# Mutations in a minibinder against a probable molybdenum cofactor guanylyltransferase

The target is a probable molybdenum cofactor guanylyltransferase from Prolixibacteraceae.

Target sequence: MQLTGIILAGGKSSRMGKDKALLELKEQTLLQRAIHFCQSFCDEILISSNSLEHEVEGIQIVSDEISDCGPIGGIYSCLKKSKNDWNFVISVDAPFVEMDFVSFLVAQKDSFDAVVPVHKNGREPLIALYHKKLLPVIETRLITGDYKMQFLLQKVHTNYIDAKGWIKKYPRLFFNINYPEDLKTEKEN

Starting binder sequence: NQEELSKLSFEEMGRLFEEIIREIRRLRAQGIPADSPEMQDKFRRLNELAEAYLEKVRREAAQ

Folding the sequences together gives this model.
Amino acid sequence: MQLTGIILAGGKSSRMGKDKALLELKEQTLLQRAIHFCQSFCDEILISSNSLEHEVEGIQIVSDEISDCGPIGGIYSCLKKSKNDWNFVISVDAPFVEMDFVSFLVAQKDSFDAVVPVHKNGREPLIALYHKKLLPVIETRLITGDYKMQFLLQKVHTNYIDAKGWIKKYPRLFFNINYPEDLKTEKEN
Amino acid sequence: NQEELSKLSFEEMGRLFEEIIREIRRLRAQGIPADSPEMQDKFRRLNELAEAYLEKVRREAAQ
């Protein structure tokens, strides 16, 4: 697909004393897992990170142009580098996202600016599609100090997609790895 | 206003974006606070331009 995968590999914090992107699940780091997933359907992959430890041969690492802005800063810097209009954003924390779900999101693009899943526990802005046309709006947010993804998405044409049926099909679709013990219980794939 | 902004080309919008951002950075370097009237006017203009930009992109994609 003419789609860029933007992999959010790092924040500034390693609350667990370890870099989450380098934690392993089934003999792969979470970063490697995200790369292999995106490689199956993206024609470009960008790693959003400020750490050279996340460097992977043949894949561009993109550091934040504006520091300490949360995920919107990483998305901004990657959108500027992206060769494609549409971009799939995924965090390394979400290793159970499925390709048929991403294909469904892609089918919902229409004329929207972003496609974001919604379920009873909230919205998933870090497992979502963003169009490059958002760049001036995102830059405006960064310059004016408004870093919350929720507020960005409220101000643009966002297609909020009900993911209830998808969670029924894949109960772990949006499960985040937050602690090392989460990796032990998720030994299936 | 949005009607006046809608008449700008993409190139003109780009130049205006750069101009407003430079003005914000200049005021910031002078220590002008974010909540000052001067800074808030620049923020408002930048937000309005961004909105007009998106509307222009959508309009041209529909043609």

Binding was never measured, and every structure and outcome described here is a computational prediction.

## Helix 3 opposite target T140 and T144

The first candidate changes L to E at position 46, in helix 3 of the binder, where the leucine packs against target T140 and I143. It underperforms the starting design, its parent, by a wide margin in silico. The model finds no reliable placement for the mutant on the target. A likely cause is that a carboxylate gives up water poorly and has no charged partner on this patch.

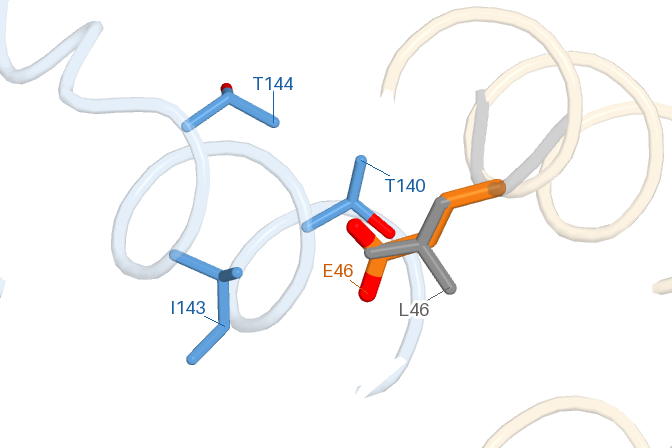
L to E at position 46, overlaid on the parent's pose, with the old side chain in gray, the new one in orange and target T140, I143 and T144 in blue. Throughout, dashed lines are the polar contacts of just the one model drawn; the text goes by what most predictions agree on, which may be fewer bonds.

Binder F43, roughly one helical turn earlier, rests on target T144. Changing F to S at position 43 gives a candidate that ranks lower than the parent. The serine still touches T144, but it offers far less surface than a ring, so it probably covers this part of the target less well.

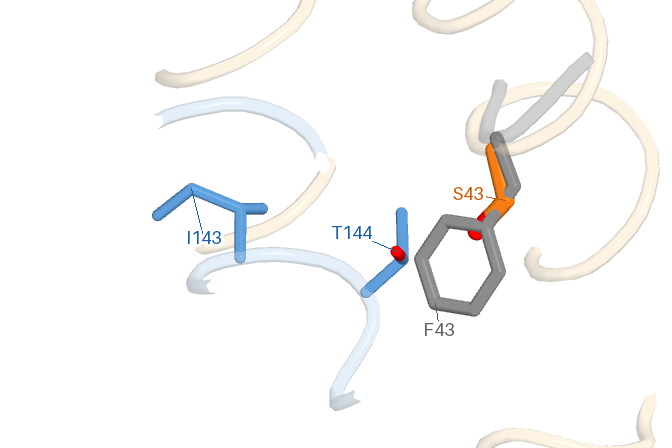
F to S at position 43, shown with target I143 and T144.

The next mutation is A to S at position 50, where the helix 3 alanine lies against target T140. Predicted affinity rises sharply, and this candidate becomes the parent. S50 keeps the T140 contact, and binder E51 gains a salt bridge with target K155. A small polar side chain may suit the partly polar threonine and let the helix settle differently. No hydrogen bond from the serine to the target appears, however, so the size of the gain is only partly explained.

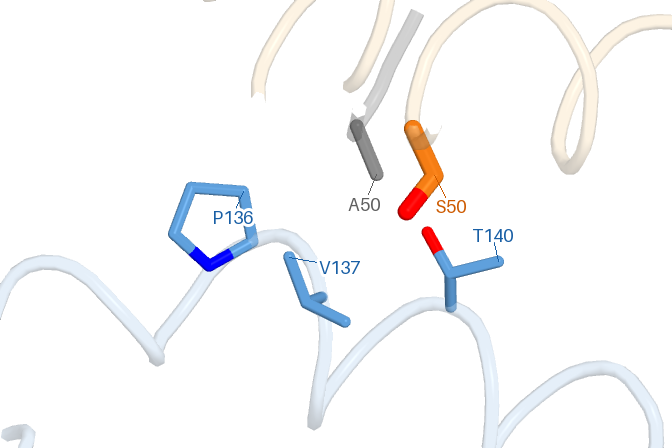
A to S at position 50, shown with target P136, V137 and T140.

## The surface around target K133 and P136

In helix 2 of the binder, F17 packs against target P136. With F to E at position 17, the modelled interaction gets much weaker. The glutamate sits close to target E139, and repulsion between the two acids is the likely cause. The interface also rearranges: binder R58 gains a hydrogen bond to target H157, but binder I21 leaves E139, the E51 salt bridge breaks, and Y53 loses its hydrogen bond to the backbone of target K133.

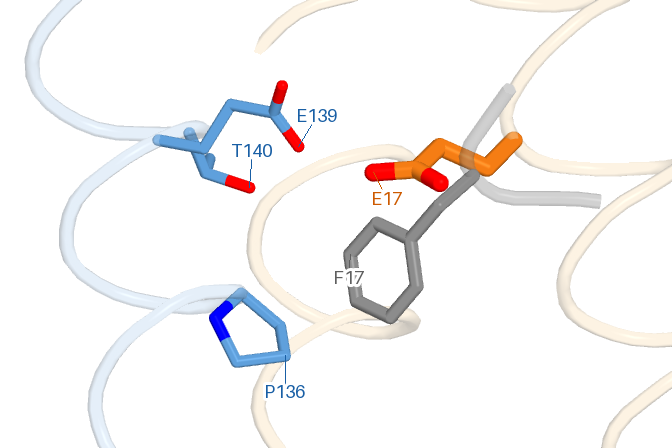
F to E at position 17, shown with target P136, E139 and T140.

Near the end of helix 3, binder A61 only grazes target S111. Replacing A with Q at position 61 is predicted to be severely damaging. The glutamine forms a hydrogen bond to target K133, so the contacts do not account for the loss. An added hydrogen bond does not by itself make a better design.

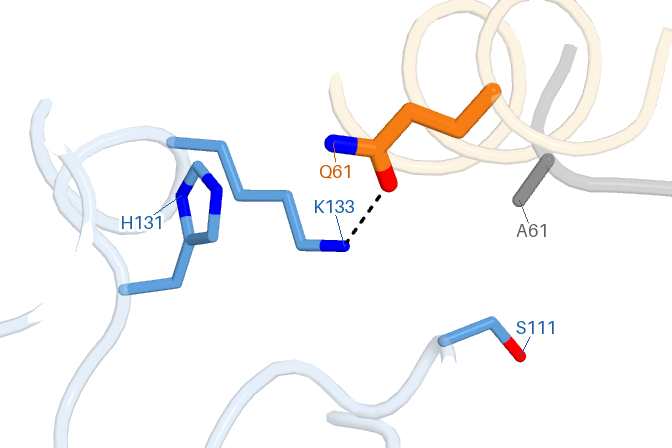
A to Q at position 61, shown with target S111, H131 and K133.

Another candidate changes Y to F at position 53. In the parent, this helix 3 tyrosine hydrogen bonds to the backbone of target K133 and packs against K133, P136 and V137. The candidate ranks far lower. F53 retains only the P136 contact, while binder N47, S50 and L54 find new contacts with target T140, V137 and D113, respectively. Since phenylalanine lacks only the hydroxyl, the backbone hydrogen bond probably holds the ring in place.

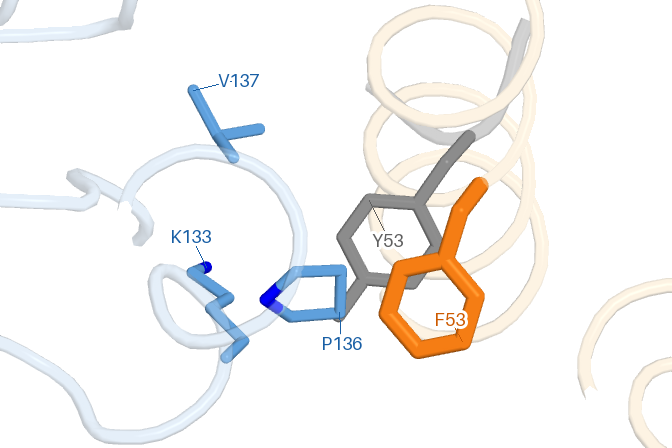
Y to F at position 53, shown with target K133, P136 and V137.

Y to R at position 53 replaces the same tyrosine, which spans target K133, P136 and V137, with a flexible, positively charged side chain. Predicted affinity falls steeply. The arginine touches only P136, and binder S50 shifts from target T140 toward P136 and V137. Although arginine can donate hydrogen bonds, it does not restore the one to the K133 backbone. The site appears to favor a ring and a hydroxyl together.

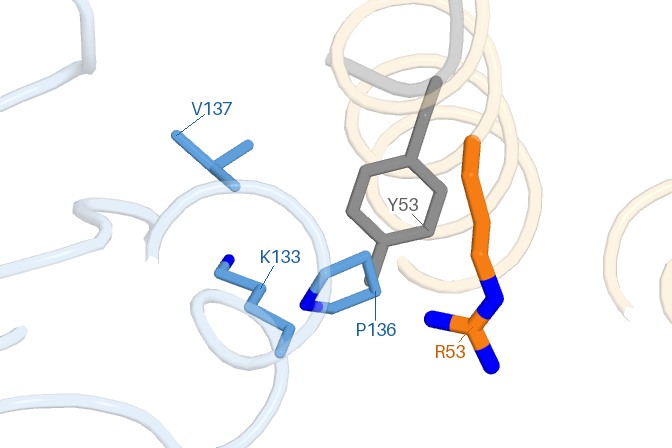
Y to R at position 53, shown with target K133, P136 and V137.

The mutation F to L at position 17 puts a smaller hydrophobic residue in place of the ring that lies on target P136. This candidate strongly underperforms the parent in silico. L17 makes no lasting contact with the target, and both the contact of binder I21 with target E139 and the E51 salt bridge disappear. The short, branched side chain probably lacks the reach this position needs, and hydrophobicity alone does not compensate.

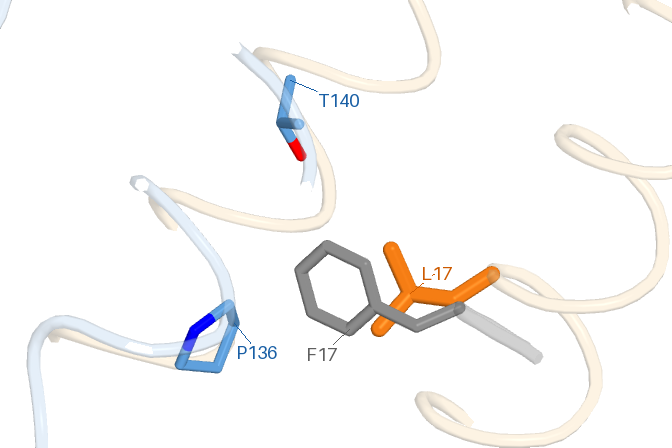
F to L at position 17, shown with target P136 and T140.

## Helix 3 alongside target I143 and K155

L to F at position 46 enlarges the binder residue that sits on target T140 and I143 while keeping it nonpolar. The candidate ranks far below the parent, and its position on the target becomes uncertain. Because a hydrophobic replacement fares badly as well as a charged one, shape probably matters here: a rigid ring may not fit the space that leucine fills.

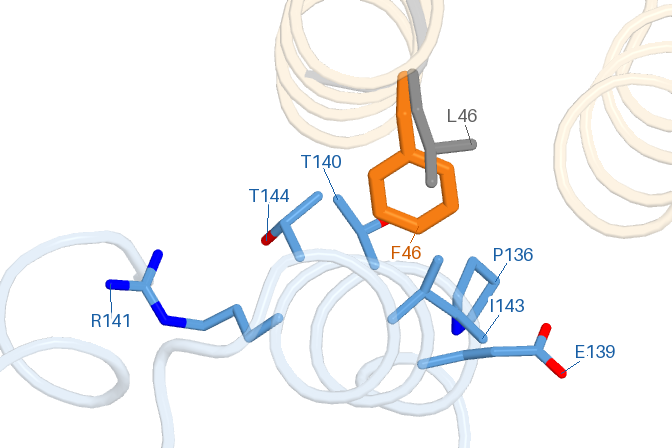
L to F at position 46, overlaid on the parent's pose, with nearby target residues including T140, I143 and T144.

Binder E51 forms a salt bridge with target K155, and E to K at position 51 reverses its charge. The modelled interaction gets markedly weaker. K51 has no persistent target contact, plausibly because the two lysines repel each other. The disturbance spreads along helix 3: binder S50 moves from target T140 to V137, and Y53 loses both its V137 contact and its hydrogen bond to K133.

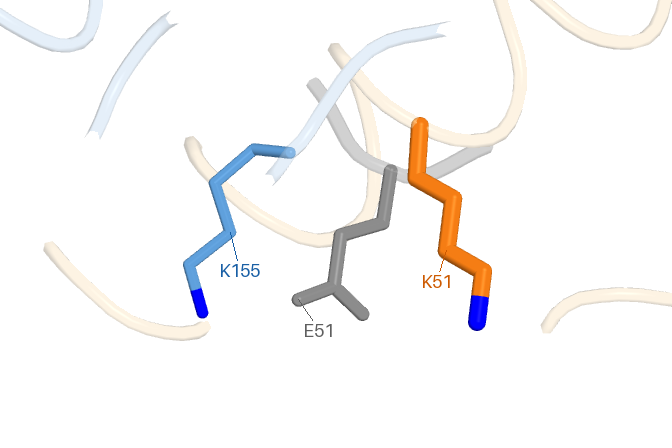
E to K at position 51, shown with target K155.

With L to Y at position 46, a ring bearing a hydroxyl replaces the leucine on target T140 and I143. The mutation is predicted to be highly damaging, and the model cannot place the binder with confidence. As with phenylalanine, excess bulk is the likely problem, and the polar tip offers no rescue.

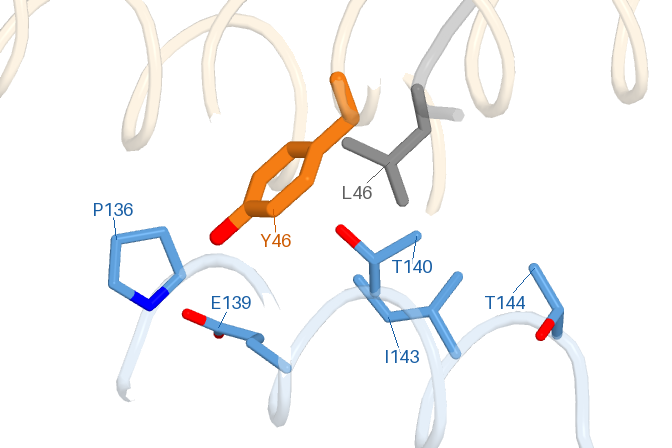
L to Y at position 46, with nearby target residues including T140, I143 and T144.

F to Y at position 43 adds a hydroxyl to the binder ring that packs against target T144. This change is predicted to be tolerated, ranking about level with the parent, which is retained. Y43 keeps the T144 contact, consistent with a site that prefers a large ring to a small serine. The salt bridge between binder E51 and target K155 is absent, which suggests that this bridge is not indispensable.

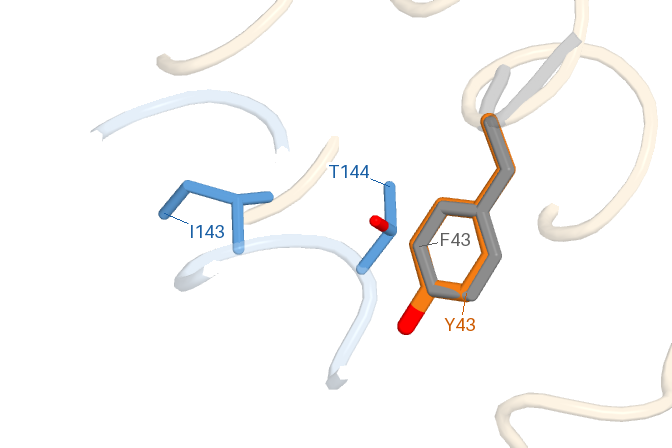
F to Y at position 43, shown with target I143 and T144.

The mutation L to E at position 46 is next applied to the parent that carries S50, again removing the leucine from target T140 and I143. The candidate ranks much lower and has no dependable bound arrangement. The serine evidently does not offset the likely cost of placing a charge against this uncharged surface.

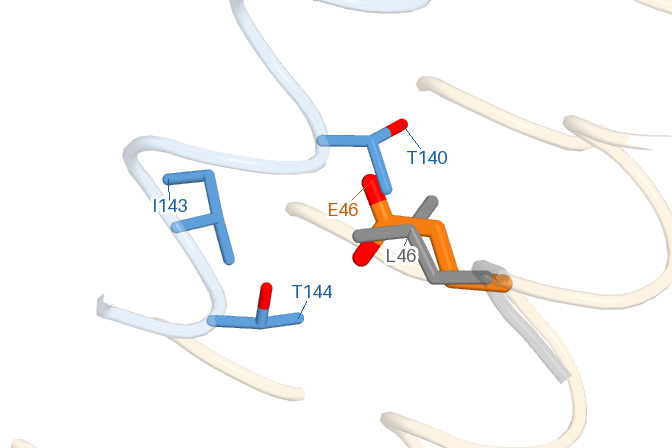
L to E at position 46, overlaid on the pose of the S50 parent, with target T140, I143 and T144.

## Helix 2 and the patch around target V137 and V156

Binder R25, in helix 2, makes only marginal contact with target I143. After R to A at position 25, predicted affinity falls substantially. The alanine has no stable target contact. Elsewhere, binder I21 leaves target E139, Y53 loses its V137 contact and its hydrogen bond to K133, and L54 picks up target D113 and K133. So slight an original contact hardly explains the result, although the arginine may support the binder's fold or orientation indirectly.

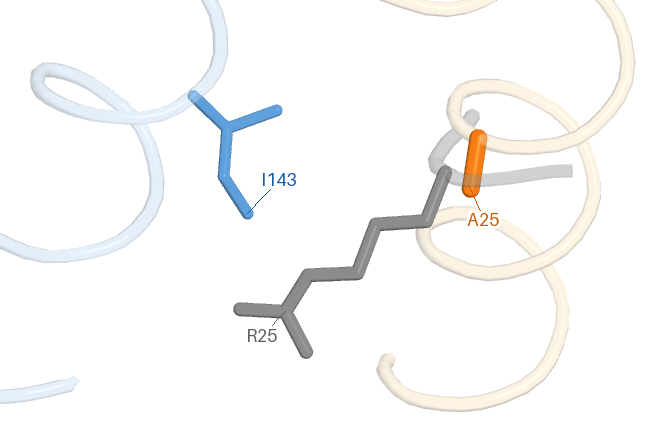
R to A at position 25, shown with target I143.

Binder F10, also in helix 2, has no sustained contact with the target. Changing F to Y at position 10 leaves predicted affinity essentially unchanged, and the mutation is not carried forward. The tyrosine likewise stays clear of the target, so the added hydroxyl presumably has little bearing on the interface.

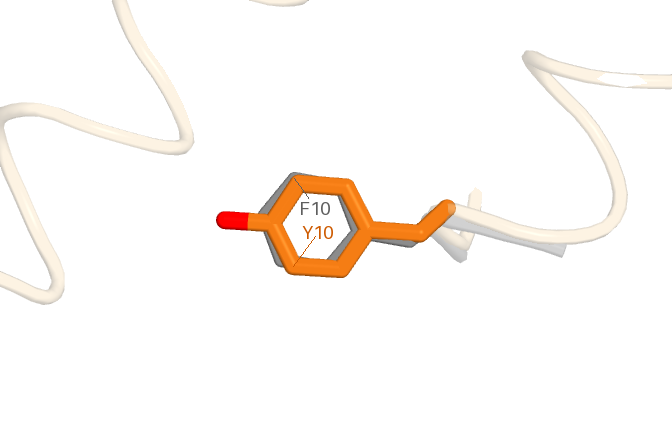
F to Y at position 10, with no target residue near enough to be drawn.

In helix 3, binder L54 packs against target V137 and V156. The candidate with L to E at position 54 underperforms the parent heavily in silico, and no trustworthy model of the complex emerges. Two valines make a poor environment for a carboxylate, and nearby target D113 may add repulsion.

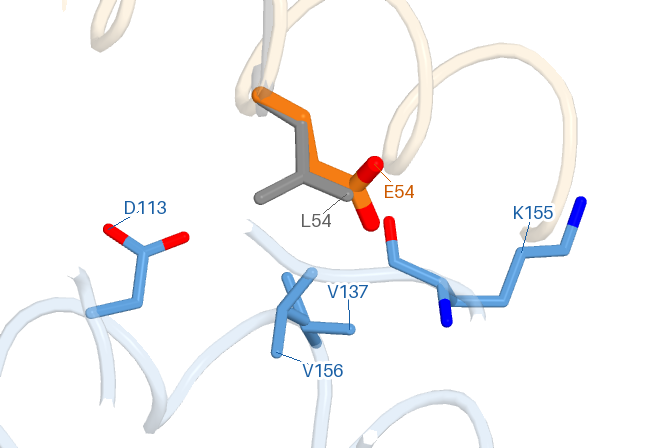
L to E at position 54, overlaid on the parent's pose, with target D113, V137, K155 and V156.

F to Q at position 17 exchanges the binder ring on target P136 for a neutral amide. The candidate outperforms the parent in silico and replaces it. Q17 still packs against P136, and it hydrogen bonds both to the P136 backbone and to target E139. Binder L54 also gains contact with target K155. Glutamine is nearly the same shape as glutamate, but it is uncharged and can donate hydrogen bonds, which probably turns E139 from a repelling neighbor into a partner. It also keeps the proline contact that leucine loses.

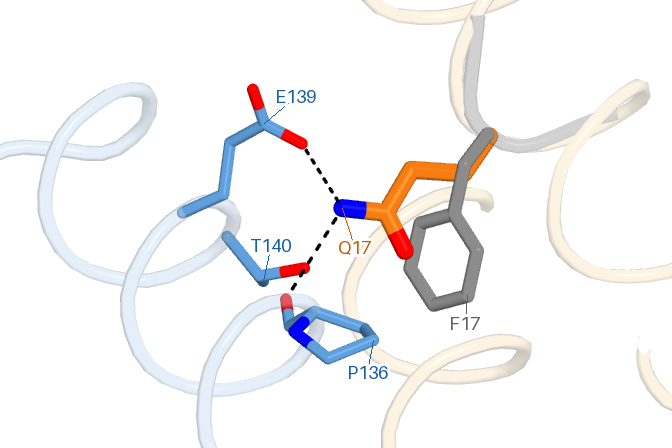
F to Q at position 17, shown with target P136, E139 and T140.

Q to A at position 30 shortens a helix 2 side chain that does not consistently touch the target. The candidate ranks about the same as the parent, which stays in place. A30 makes no regular target contact either, and alanine is well suited to helices, so the change probably disturbs little.

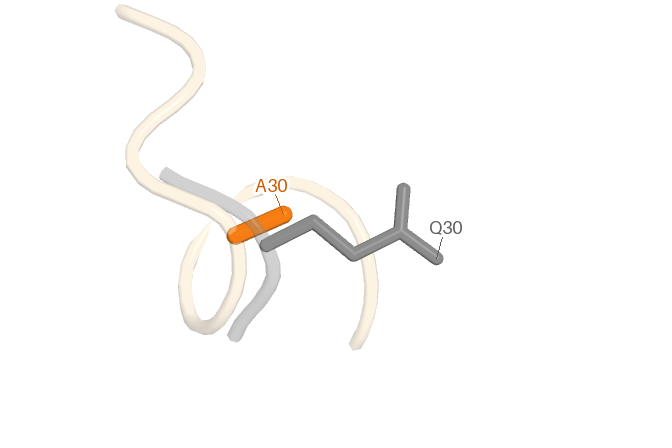
Q to A at position 30, with no target residue near enough to be drawn.

## The resulting design

The best design carries A to S at position 50 and F to Q at position 17. It ranks far higher than the starting design, and its interface is predicted with confidence.

Final binder sequence: NQEELSKLSFEEMGRLQEEIIREIRRLRAQGIPADSPEMQDKFRRLNELSEAYLEKVRREAAQ

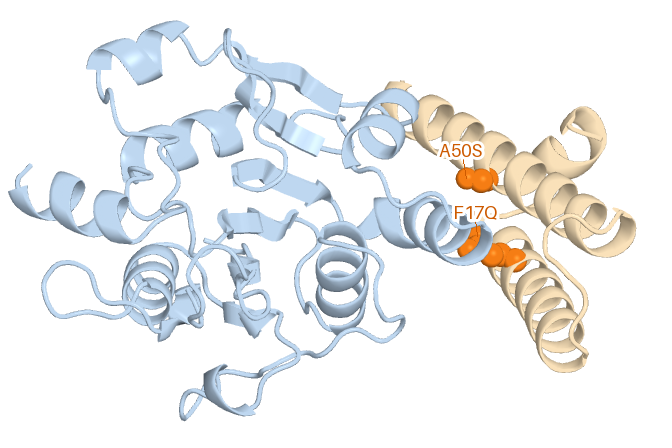
The whole final complex, with the target in pale blue, the binder in pale orange and the side chains that differ from the start as orange spheres.

## What the target wants from a binder

The predictions favor a pair of helices laid over the target surface from K133 to T144 and extending to K155 and V156. Leucines carry much of the nonpolar contact, with binder L46 on target T140 and I143 and binder L54 on V137, K155 and V156. Position 43 favors an aromatic ring against target T144, either F or Y. Binder I21, I24 and R28 also meet target I143, and binder V57 rests on K133, although these positions were not varied.

Polar groups are favored where they match their surroundings. Position 53 prefers tyrosine, whose hydroxyl can reach the backbone of target K133. Position 17 does best with a neutral amide that hydrogen bonds to target P136 and E139. Serine is preferred to alanine at position 50, against target T140, and glutamate to lysine at position 51, facing target K155.

The predictions disfavor like charges beside target E139 or K155, glutamate in place of either interface leucine, aromatic rings at binder position 46, leucine at position 17 and serine at position 43. They also favor keeping binder R25 and A61 despite their minimal contacts, whereas the mutations tried at positions 10 and 30, away from the target, make little difference.